The site on this target, a GAF domain-containing protein from Sphingopyxis macrogoltabida, is a largely helical surface of nonpolar side chains bordered by charged and polar ones. A binder has to cover the oily middle closely while accommodating aspartates, an arginine and glutamines around it.

The target sequence is: MAAVSRGPHTPSALFGATSDCARQIIGHRLCTVMRFHPEEMALERLFTSVGAEYPVGGRKSKRGVPWGELVLIRGEQYVGRDAEALRWAFDDHATLAGMGLGAVINTPVLYNGRCLGTFNILDAEGSFSDDDIAAARIIAQFLVPALS

The starting design, a 94-residue minibinder, is: DFIIEVLEELFDRIKEFVERLLKKAKKDKDPERRRRKARLLAELMGFFVKFVPYLHGDGGDDDDDDDDDDDDFDKILKKLEKLYSEFKKDARRR

Here is the predicted structure of the unmutated complex.
């Protein structure tokens, strides 16, 4: 009963399919999916398109960080359009810069007003249009079943 | 299982996105930007159509659940196909 009701695909397969969809529609050089642990105010990476620099696992606290309040608590998208924005948002901005990344869309995955995690795509400075940002909001919602 | 609730929410968000793109496409004088918007929507709709079976696999073996779930998904897909068709008509109109 349970096995047939879920079908053959795993949560990690859905992460990969969603990342591929975003690459085709928007474009990205780095895509990650994070689970939000609200009691710890922390993010856990469940998927990455670039495993060497950003491996899965771990938990990174966002407690007391303005980005965390914006994205994880208020449930708002963050859009960083240049290296200065990435420096504001991320402690690992130097690694991102070394990869040629200068733009980010961080999209909270929301269900019933609760943030389940984030869908994140990054590319070179100037890569994301307003239509791309809006598309990312829709694409992130495909992850609700996998993060539930 | 609240898969139906997730799909209804996705439908609403895609509908709003389609309406926004149609409004922008009607005002956009650059044919390349209009074609890009049409392509973006076509690819998103294509992914959504493939996404529904992805969540259910091949529709499952449970007779009772299959009938009810398949009907709801078919209704959502038909609504999305209608929205996509309307977008294509507006994009070609002019």
């Amino acid at each position: 009963m349970a096995a047939v009701s879920r079908g053959p695909h795993t949560p990690s397969a859905l992460f990969g399919a969603t990342s591929d969809c975003a690459r085709q529609i928007i474009g990205h050089r780095l895509c990650t999916v994070m689970r939000f642990h609200p009691e710890e105010m922390a993010l856990e990476r469940l998927f990455t398109s670039v495993g060497a620099e950003y491996p899965v696992g771990g938990r990174k606290s966002k407690r007391g960080v303005p980005w965390g309040e914006l994205v994880l608590i208020r449930g708002e998208q963050y859009v960083g359009r240049d290296a200065e924005a990435l420096r504001w948002a991320f402690d690992d901005h130097a690694t991102l810069a070394g990869m040629g990344l200068g733009a980010v869309i961080n999209t909270p995955v929301l269900y019933n007003g609760r943030c389940l995690g984030t869908f994140n795509i990054l590319d070179a400075e100037g890569s994301f249009s307003d239509d791309d940002i809006a598309a990312a909001r829709i694409i992130a919602q495909f992850l609700v079943p996998a993060l539930s | 299982d609240f898969i139906i609730e997730v799909l209804e929410e996705l439908f609403d968000r895609i509908k709003e996105f389609v309406e926004r793109l149609l409004k922008k496409a009607k005002k956009d004088k650059d044919p390349e930007r209009r074609r890009r918007k049409a392509r973006l929507l076509a690819e998103l709709m294509g992914f959504f159509v493939k996404f529904v079976p992805y969540l259910h696999g091949d529709g499952g073996d449970d007779d009772d659940d299959d009938d009810d779930d398949d009907d709801d998904f078919d209704k959502i897909l038909k609504k999305l196909e209608k929205l996509y068709s309307e977008f294509k008509k507006d994009a070609r109109r002019r």

Two binder helices face the site. The first lays Val6, Leu10 and Phe17 along the target helix bearing Ala134, Ile138 and Phe142. The second brings Leu40, Leu44, Phe47 and Phe51 to a patch that includes the target's Leu14, Ile25 and Phe142. All structures and effects on binding described here come from computation, not from experiment. Each design mutates the binder and is compared with the parent sequence, the best design up to that point.

## Design 1: positions 1 and 44

Asp1 to Glu with Leu44 to Phe is predicted to be deleterious. In the parent sequence, Asp1 has no steady partner, while Leu44 rests against the target's Ile25 and Ile138. The mutant cannot be placed reliably on the target. Crowding by the larger ring is plausible, but the two mutations are not separated.

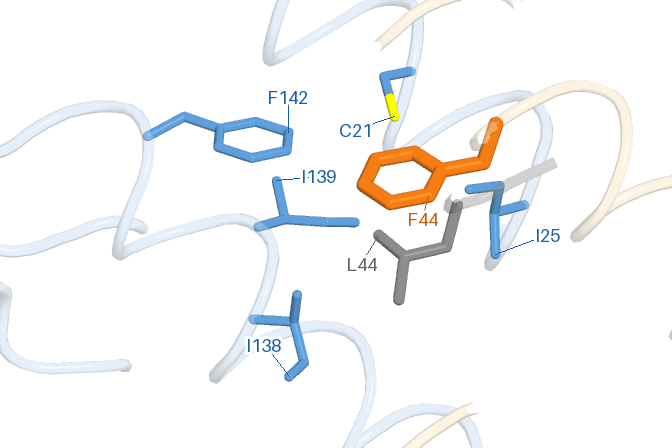
Leu44 to Phe near the target's Ile25, Ile138 and Phe142, with the old side chain gray, the new one orange and target residues blue. These views use one predicted model apiece and draw its polar contacts as dashes; some don't hold up in repeat predictions, and the text doesn't count them.

## Design 2: position 47

On its own, Phe47 to His is predicted to be deleterious. Phe47, on the second helix, covers the target's Ala17, Cys21 and Phe142, and no dependable binding pose emerges without it. Histidine keeps a flat ring but adds polar nitrogens, which this nonpolar patch probably cannot satisfy.

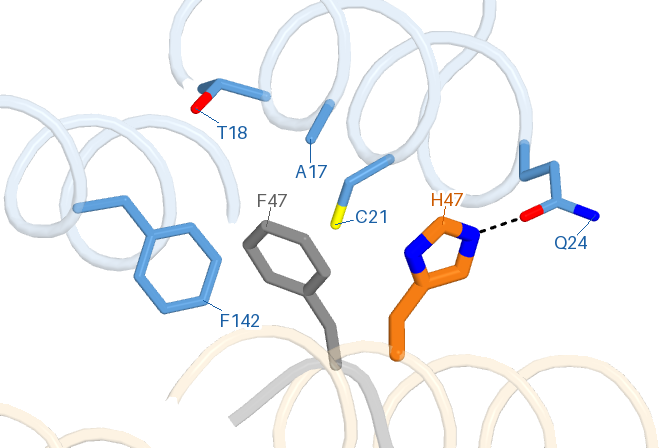
Phe47 to His beside the target's Ala17, Cys21 and Phe142.

## Design 3: positions 10 and 21

Combining Leu10 to Ser with Leu21 to Phe has a deleterious predicted effect. Leu10 lies against the target's Gln141 and Phe142, whereas binder Leu21 only grazes Asp131. The mutant's position is uncertain. A small, polar serine would leave the target's ring less covered, although the new phenylalanine may also contribute.

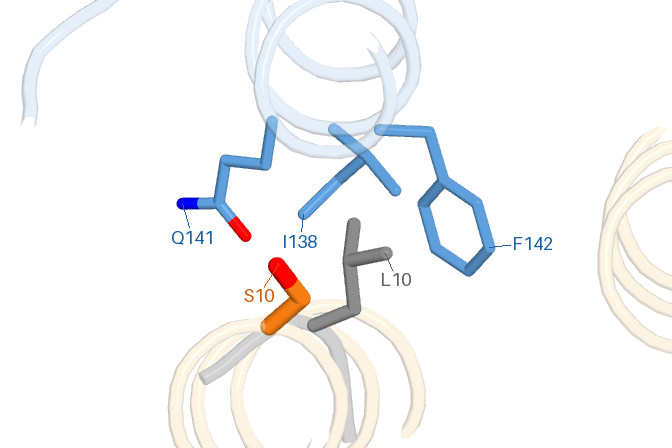
Leu10 to Ser near the target's Ile138, Gln141 and Phe142.

## Design 4: positions 10 and 37

Leu10 to Phe and Lys37 to Gln are together predicted to be deleterious. The first enlarges the side chain facing the target's Phe142, and the second removes the charge that forms a salt bridge with the target's Asp131. With no reliable pose, poor fit and lost attraction both remain possible causes.

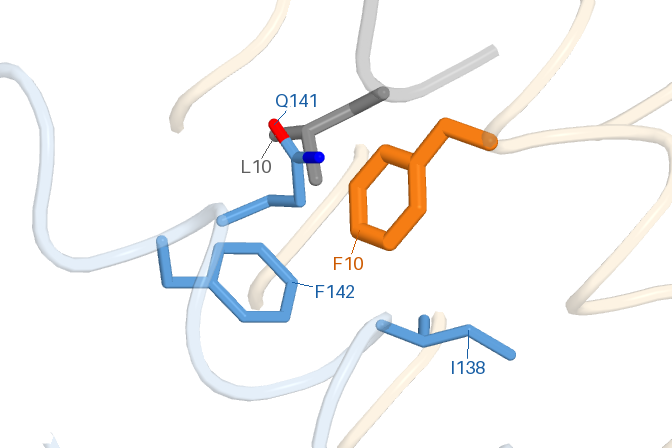
Leu10 to Phe with the target's Ile138, Gln141 and Phe142.

## Design 5: positions 10 and 20

For Leu10 to Val with Arg20 to Ile, the prediction is deleterious. Binder Arg20 sits near the target's Arg137, so isoleucine should remove a repulsion, yet no convincing complex results. Valine may be too short to replace leucine against the target's Gln141 and Phe142, and both new residues branch close to the backbone, which helices tend to disfavor.

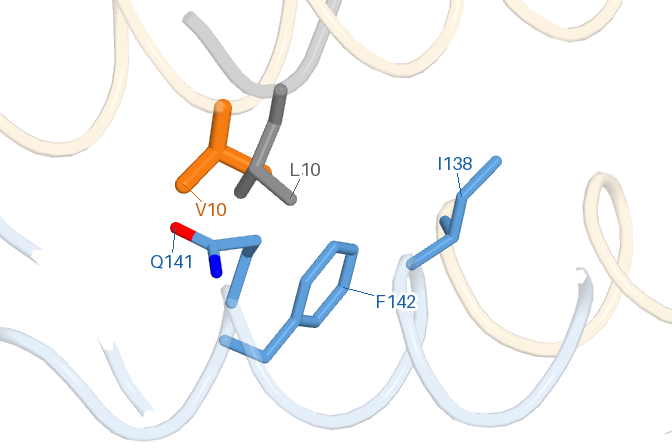
Leu10 to Val facing the target's Ile138, Gln141 and Phe142.

## Design 6: position 17

The single mutation Phe17 to Met is predicted to be deleterious. Phe17 spreads over the target's Ala134, Ala135 and Ile138, and the methionine variant has no well-defined pose. Small alanines leave room for a broad ring, which a narrow, flexible chain probably fills less well.

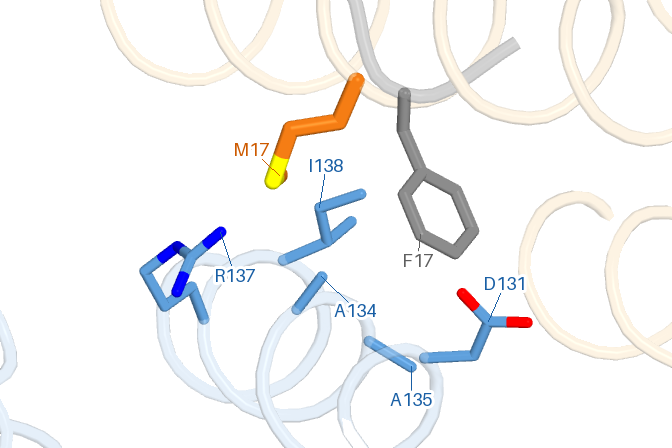
Phe17 to Met, with the variant laid onto the earlier design's pose, near the target's Ala134, Ala135 and Ile138.

## Design 7: position 40

Leu40 to Met is predicted to be strongly beneficial. Leucine touches the target's Ile25, Asp131 and Ala135, and methionine keeps Ile25 and Asp131 while releasing Ala135. Elsewhere, binder Phe47 reaches the target's Thr18, Phe51 reaches Pro145, and Arg20 leaves the like-charged Arg137 and pairs with Asp131.

The local contacts alone do not explain so large a gain. An unbranched, flexible side chain may let both helices settle more comfortably. This design becomes the parent sequence.

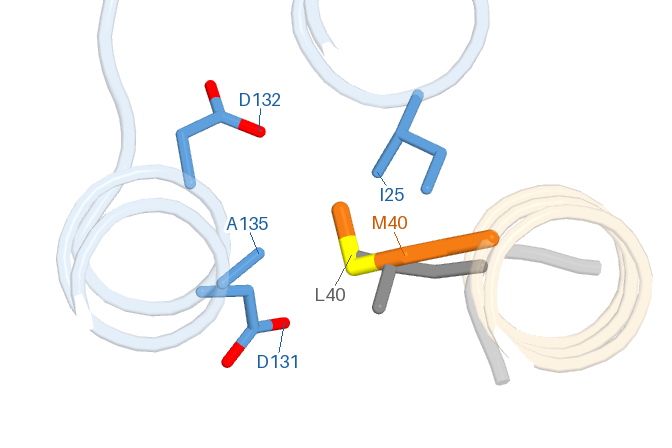
Leu40 to Met among the target's Ile25, Asp131 and Ala135.

## Design 8: positions 24 and 44

Lys24 to Asn with Leu44 to Phe is predicted to be strongly deleterious. The short, neutral asparagine loses lysine's salt bridge to the target's Asp131. Phe44 keeps the target's Ile25 and Ile138 but trades Phe142 for Ala135 and Ile139. Binder Arg20 also loses Asp131, and Phe51 loses Pro145. The ring may be shifting the binder, though the missing charge could matter as much.

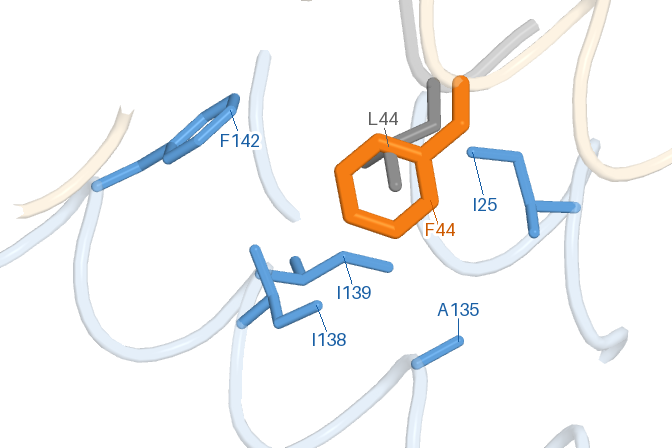
Leu44 to Phe with the target's Ile25, Ala135, Ile138, Ile139 and Phe142.

## Design 9: positions 20 and 40

A strongly deleterious effect is predicted for Arg20 to Ser with Met40 to His. In the parent sequence, Arg20 pairs with the target's Asp131 and leans on Ala134, while Met40 touches Ile25 and Asp131. The mutant cannot be positioned with confidence. Serine lacks arginine's reach and charge, and histidine is stiffer and more polar than methionine, so either could be responsible.

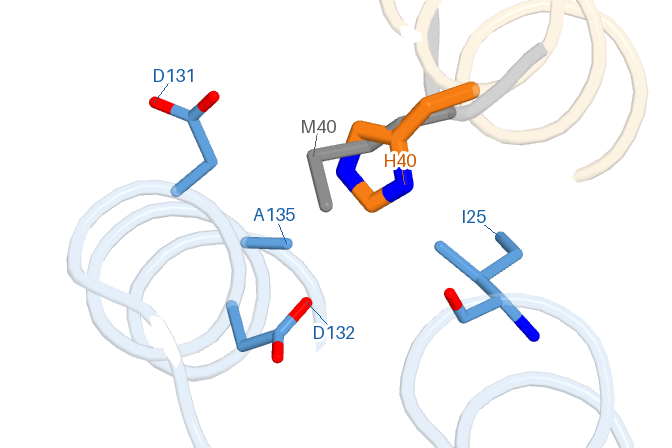
Met40 to His near the target's Ile25, Asp131 and Ala135.

## Design 10: positions 13 and 51

Arg13 to Met together with Phe51 to Tyr is predicted to be beneficial. Binder Arg13 only brushes the target's Arg137 and Ile138, whereas methionine settles against both and against Gln141. Tyr51 keeps the ring's contacts with the target's Leu14 and Phe142, gives up Pro145, and hydrogen bonds to the backbone of Phe142.

Removing a positive charge beside an arginine and giving a new hydroxyl a partner could each help. The gain comes despite the loss of binder Lys37's salt bridge to Asp131, and both mutations are carried forward.

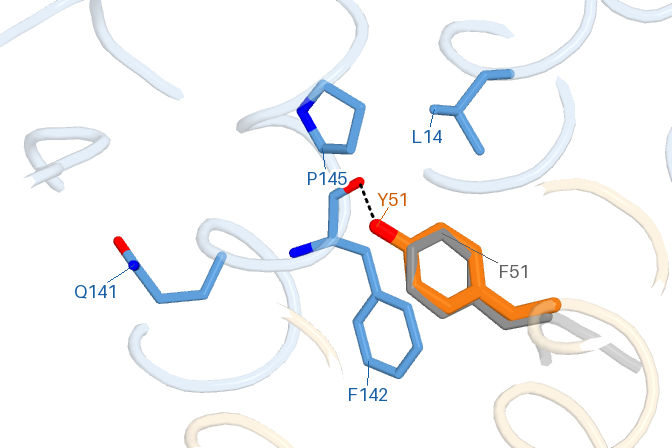
Phe51 to Tyr beside the target's Leu14, Phe142 and Pro145.

## Design 11: positions 10 and 20

Leu10 to Phe, paired here with Arg20 to Lys, is predicted to be deleterious. Phe10 adds the target's Ile138 to leucine's contacts, but Lys20 holds neither Asp131 nor Ala134, despite keeping the charge. Binder Tyr51 loses its backbone hydrogen bond. The Lys37 salt bridge returns, and Val6 and Tyr51 reach the target's Tyr111 and Ala17 respectively, but these additions apparently do not compensate.

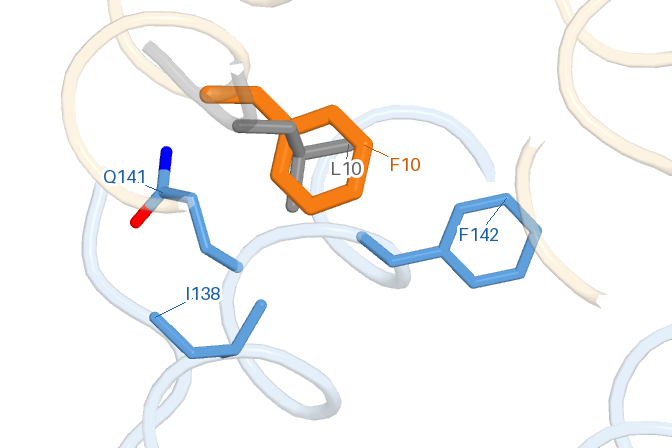
Leu10 to Phe against the target's Ile138, Gln141 and Phe142.

## Design 12: positions 10 and 37

With Leu10 to Phe and Lys37 to Ile, the predicted effect is strongly deleterious. Phe10 gains the target's Ile138 but leaves Gln141, and Ile37 loses lysine's faint contact with Asp131. Binder Tyr51 moves from the target's Leu14 toward Ala17 and again loses its hydrogen bond. That repeated loss suggests a ring at position 10 disturbs the neighboring helix, though Phe10 is never tested alone.

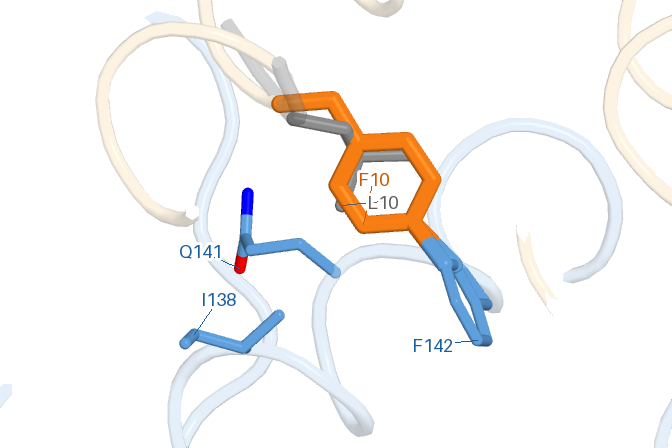
Leu10 to Phe alongside the target's Ile138, Gln141 and Phe142.

## Design 13: positions 10 and 14

Leu10 to Ile with Ile14 to Met is predicted to be neutral. Ile10 meets the target's Gln141 and Phe142 just as leucine does. Binder Ile14 lightly touches Ile138 and Phe142, and methionine retains only the light touch on Ile138. Position 10 therefore seems to tolerate branching near the backbone if leucine's size and nonpolar character are kept. The parent sequence is unchanged.

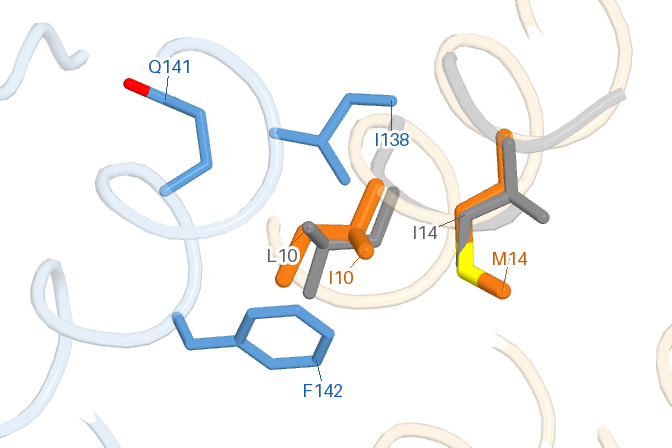
Leu10 to Ile and Ile14 to Met near the target's Ile138, Gln141 and Phe142.

## Design 14: positions 36 and 55

The pair Arg36 to Gln and Leu55 to Phe is predicted to be deleterious. Glutamine gives up arginine's salt bridge to the target's Asp132, and Phe55 fails to keep leucine's contact with Pro145. Binder Tyr54 also loses a hydrogen bond to the backbone of the target's Thr10. Both ends of the second helix lose attachments, which probably outweighs firmer packing of binder Ile14 on Ile138.

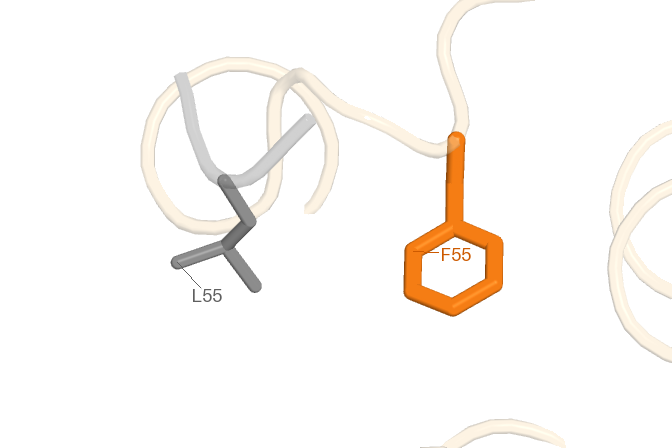
Leu55 to Phe, with the old binder laid onto the new pose and no target residue close enough to be drawn.

## Design 15: positions 43 and 44

Glu43 to Asn with Leu44 to Tyr is predicted to be strongly deleterious. Glu43 rests on the target's Ile25, while the shorter asparagine only skims Gln24 and Ile25. Tyr44, like Phe44 before it, leaves the target's Phe142 and reaches Ile139. Binder Arg20 and Arg36 lose their salt bridges, and Tyr51 slips off the target's Leu14. Although other packing contacts appear, the pattern suggests that a ring is too bulky here, with Asn43 possibly adding to the cost.

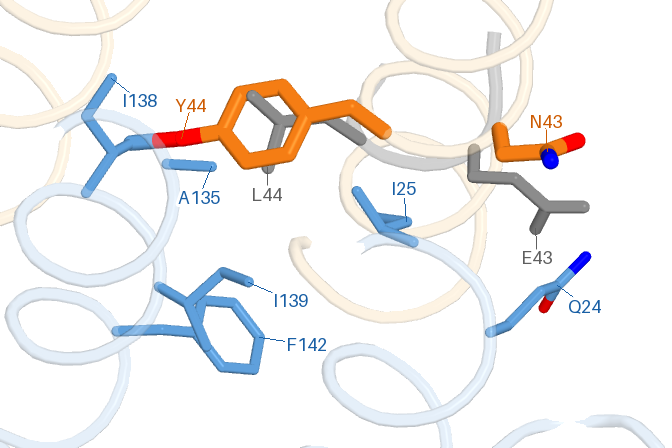
Leu44 to Tyr and Glu43 to Asn near the target's Gln24, Ile25, Ile138, Ile139 and Phe142.

## Design 16: positions 1 and 55

Asp1 to Ser with Leu55 to Met is predicted to be beneficial. Neither residue at position 1 holds a target contact, and Met55 lies on the target's Pro145 as leucine does. Binder Ile14 packs more closely on Ile138, and Lys37 replaces Arg20 as a partner of Asp131. These contacts offer no clear explanation, though methionine's flexibility or the removal of a negative charge may help. Both mutations enter the parent sequence.

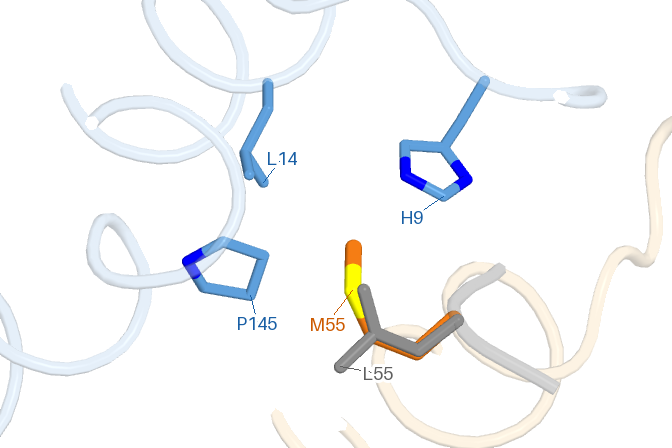
Leu55 to Met near the target's His9, Leu14 and Pro145.

## Design 17: positions 54 and 55

The prediction for Tyr54 to Thr with Met55 to Phe is deleterious. Tyr54 covers the target's His9 and Leu14, but the much smaller threonine touches only Gly7. Phe55 keeps the contact with Pro145. Binder Arg20 regains its salt bridge to Asp131, while Leu44 loses the target's Phe142. Losing the tyrosine ring is a plausible cause, but Phe55 is also present in the deleterious design 14.

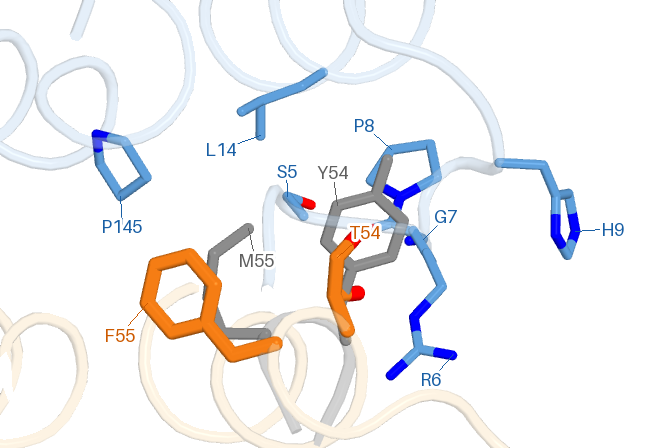
Tyr54 to Thr and Met55 to Phe near the target's Gly7, His9, Leu14 and Pro145.

## What the target wants

The best design overall is design 16, which carries Asp1 to Ser, Arg13 to Met, Leu40 to Met, Phe51 to Tyr and Leu55 to Met. It is predicted to be far better than the starting design, and its interface is modelled with confidence.

Its sequence is: SFIIEVLEELFDMIKEFVERLLKKAKKDKDPERRRRKARMLAELMGFFVKYVPYMHGDGGDDDDDDDDDDDDFDKILKKLEKLYSEFKKDARRR

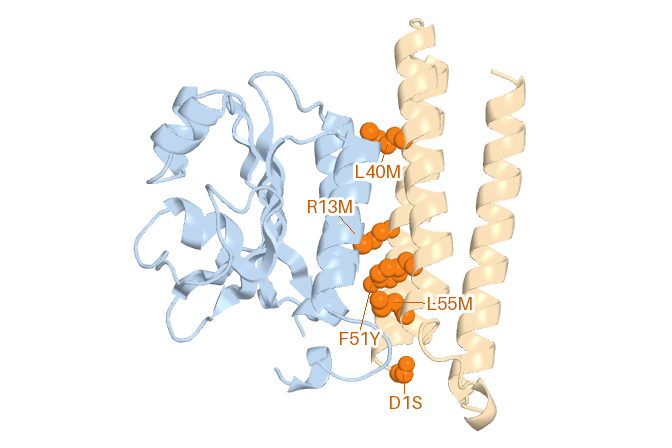
The final complex, with the target pale blue, the binder pale orange and side chains that differ from the start shown as orange spheres.

The predictions favor a nonpolar core around the target's Ile25, Ile138 and Phe142, with each binder side chain matched to its space. The clearest evidence comes from single mutations: phenylalanine is preferred to methionine at binder position 17 and to histidine at 47, and flexible methionine is strongly preferred to leucine at 40.

Paired mutations give more tentative guidance. They favor leucine or isoleucine at binder position 10, leucine at 44, and methionine at 13 and 55. Tyrosine suits position 51, where it can hydrogen bond to the target's backbone, and position 54, over the target's His9 and Leu14. At the rim, the favored designs keep positive side chains at binder positions 20, 24, 36 and 37, near the target's Asp131 and Asp132, although individual salt bridges come and go even as designs improve.

The predictions argue against aromatic rings at binder positions 10, 44 and 55, small residues at 10 and 54, histidine at 40 and 47, and removing the positive charges that face the aspartates.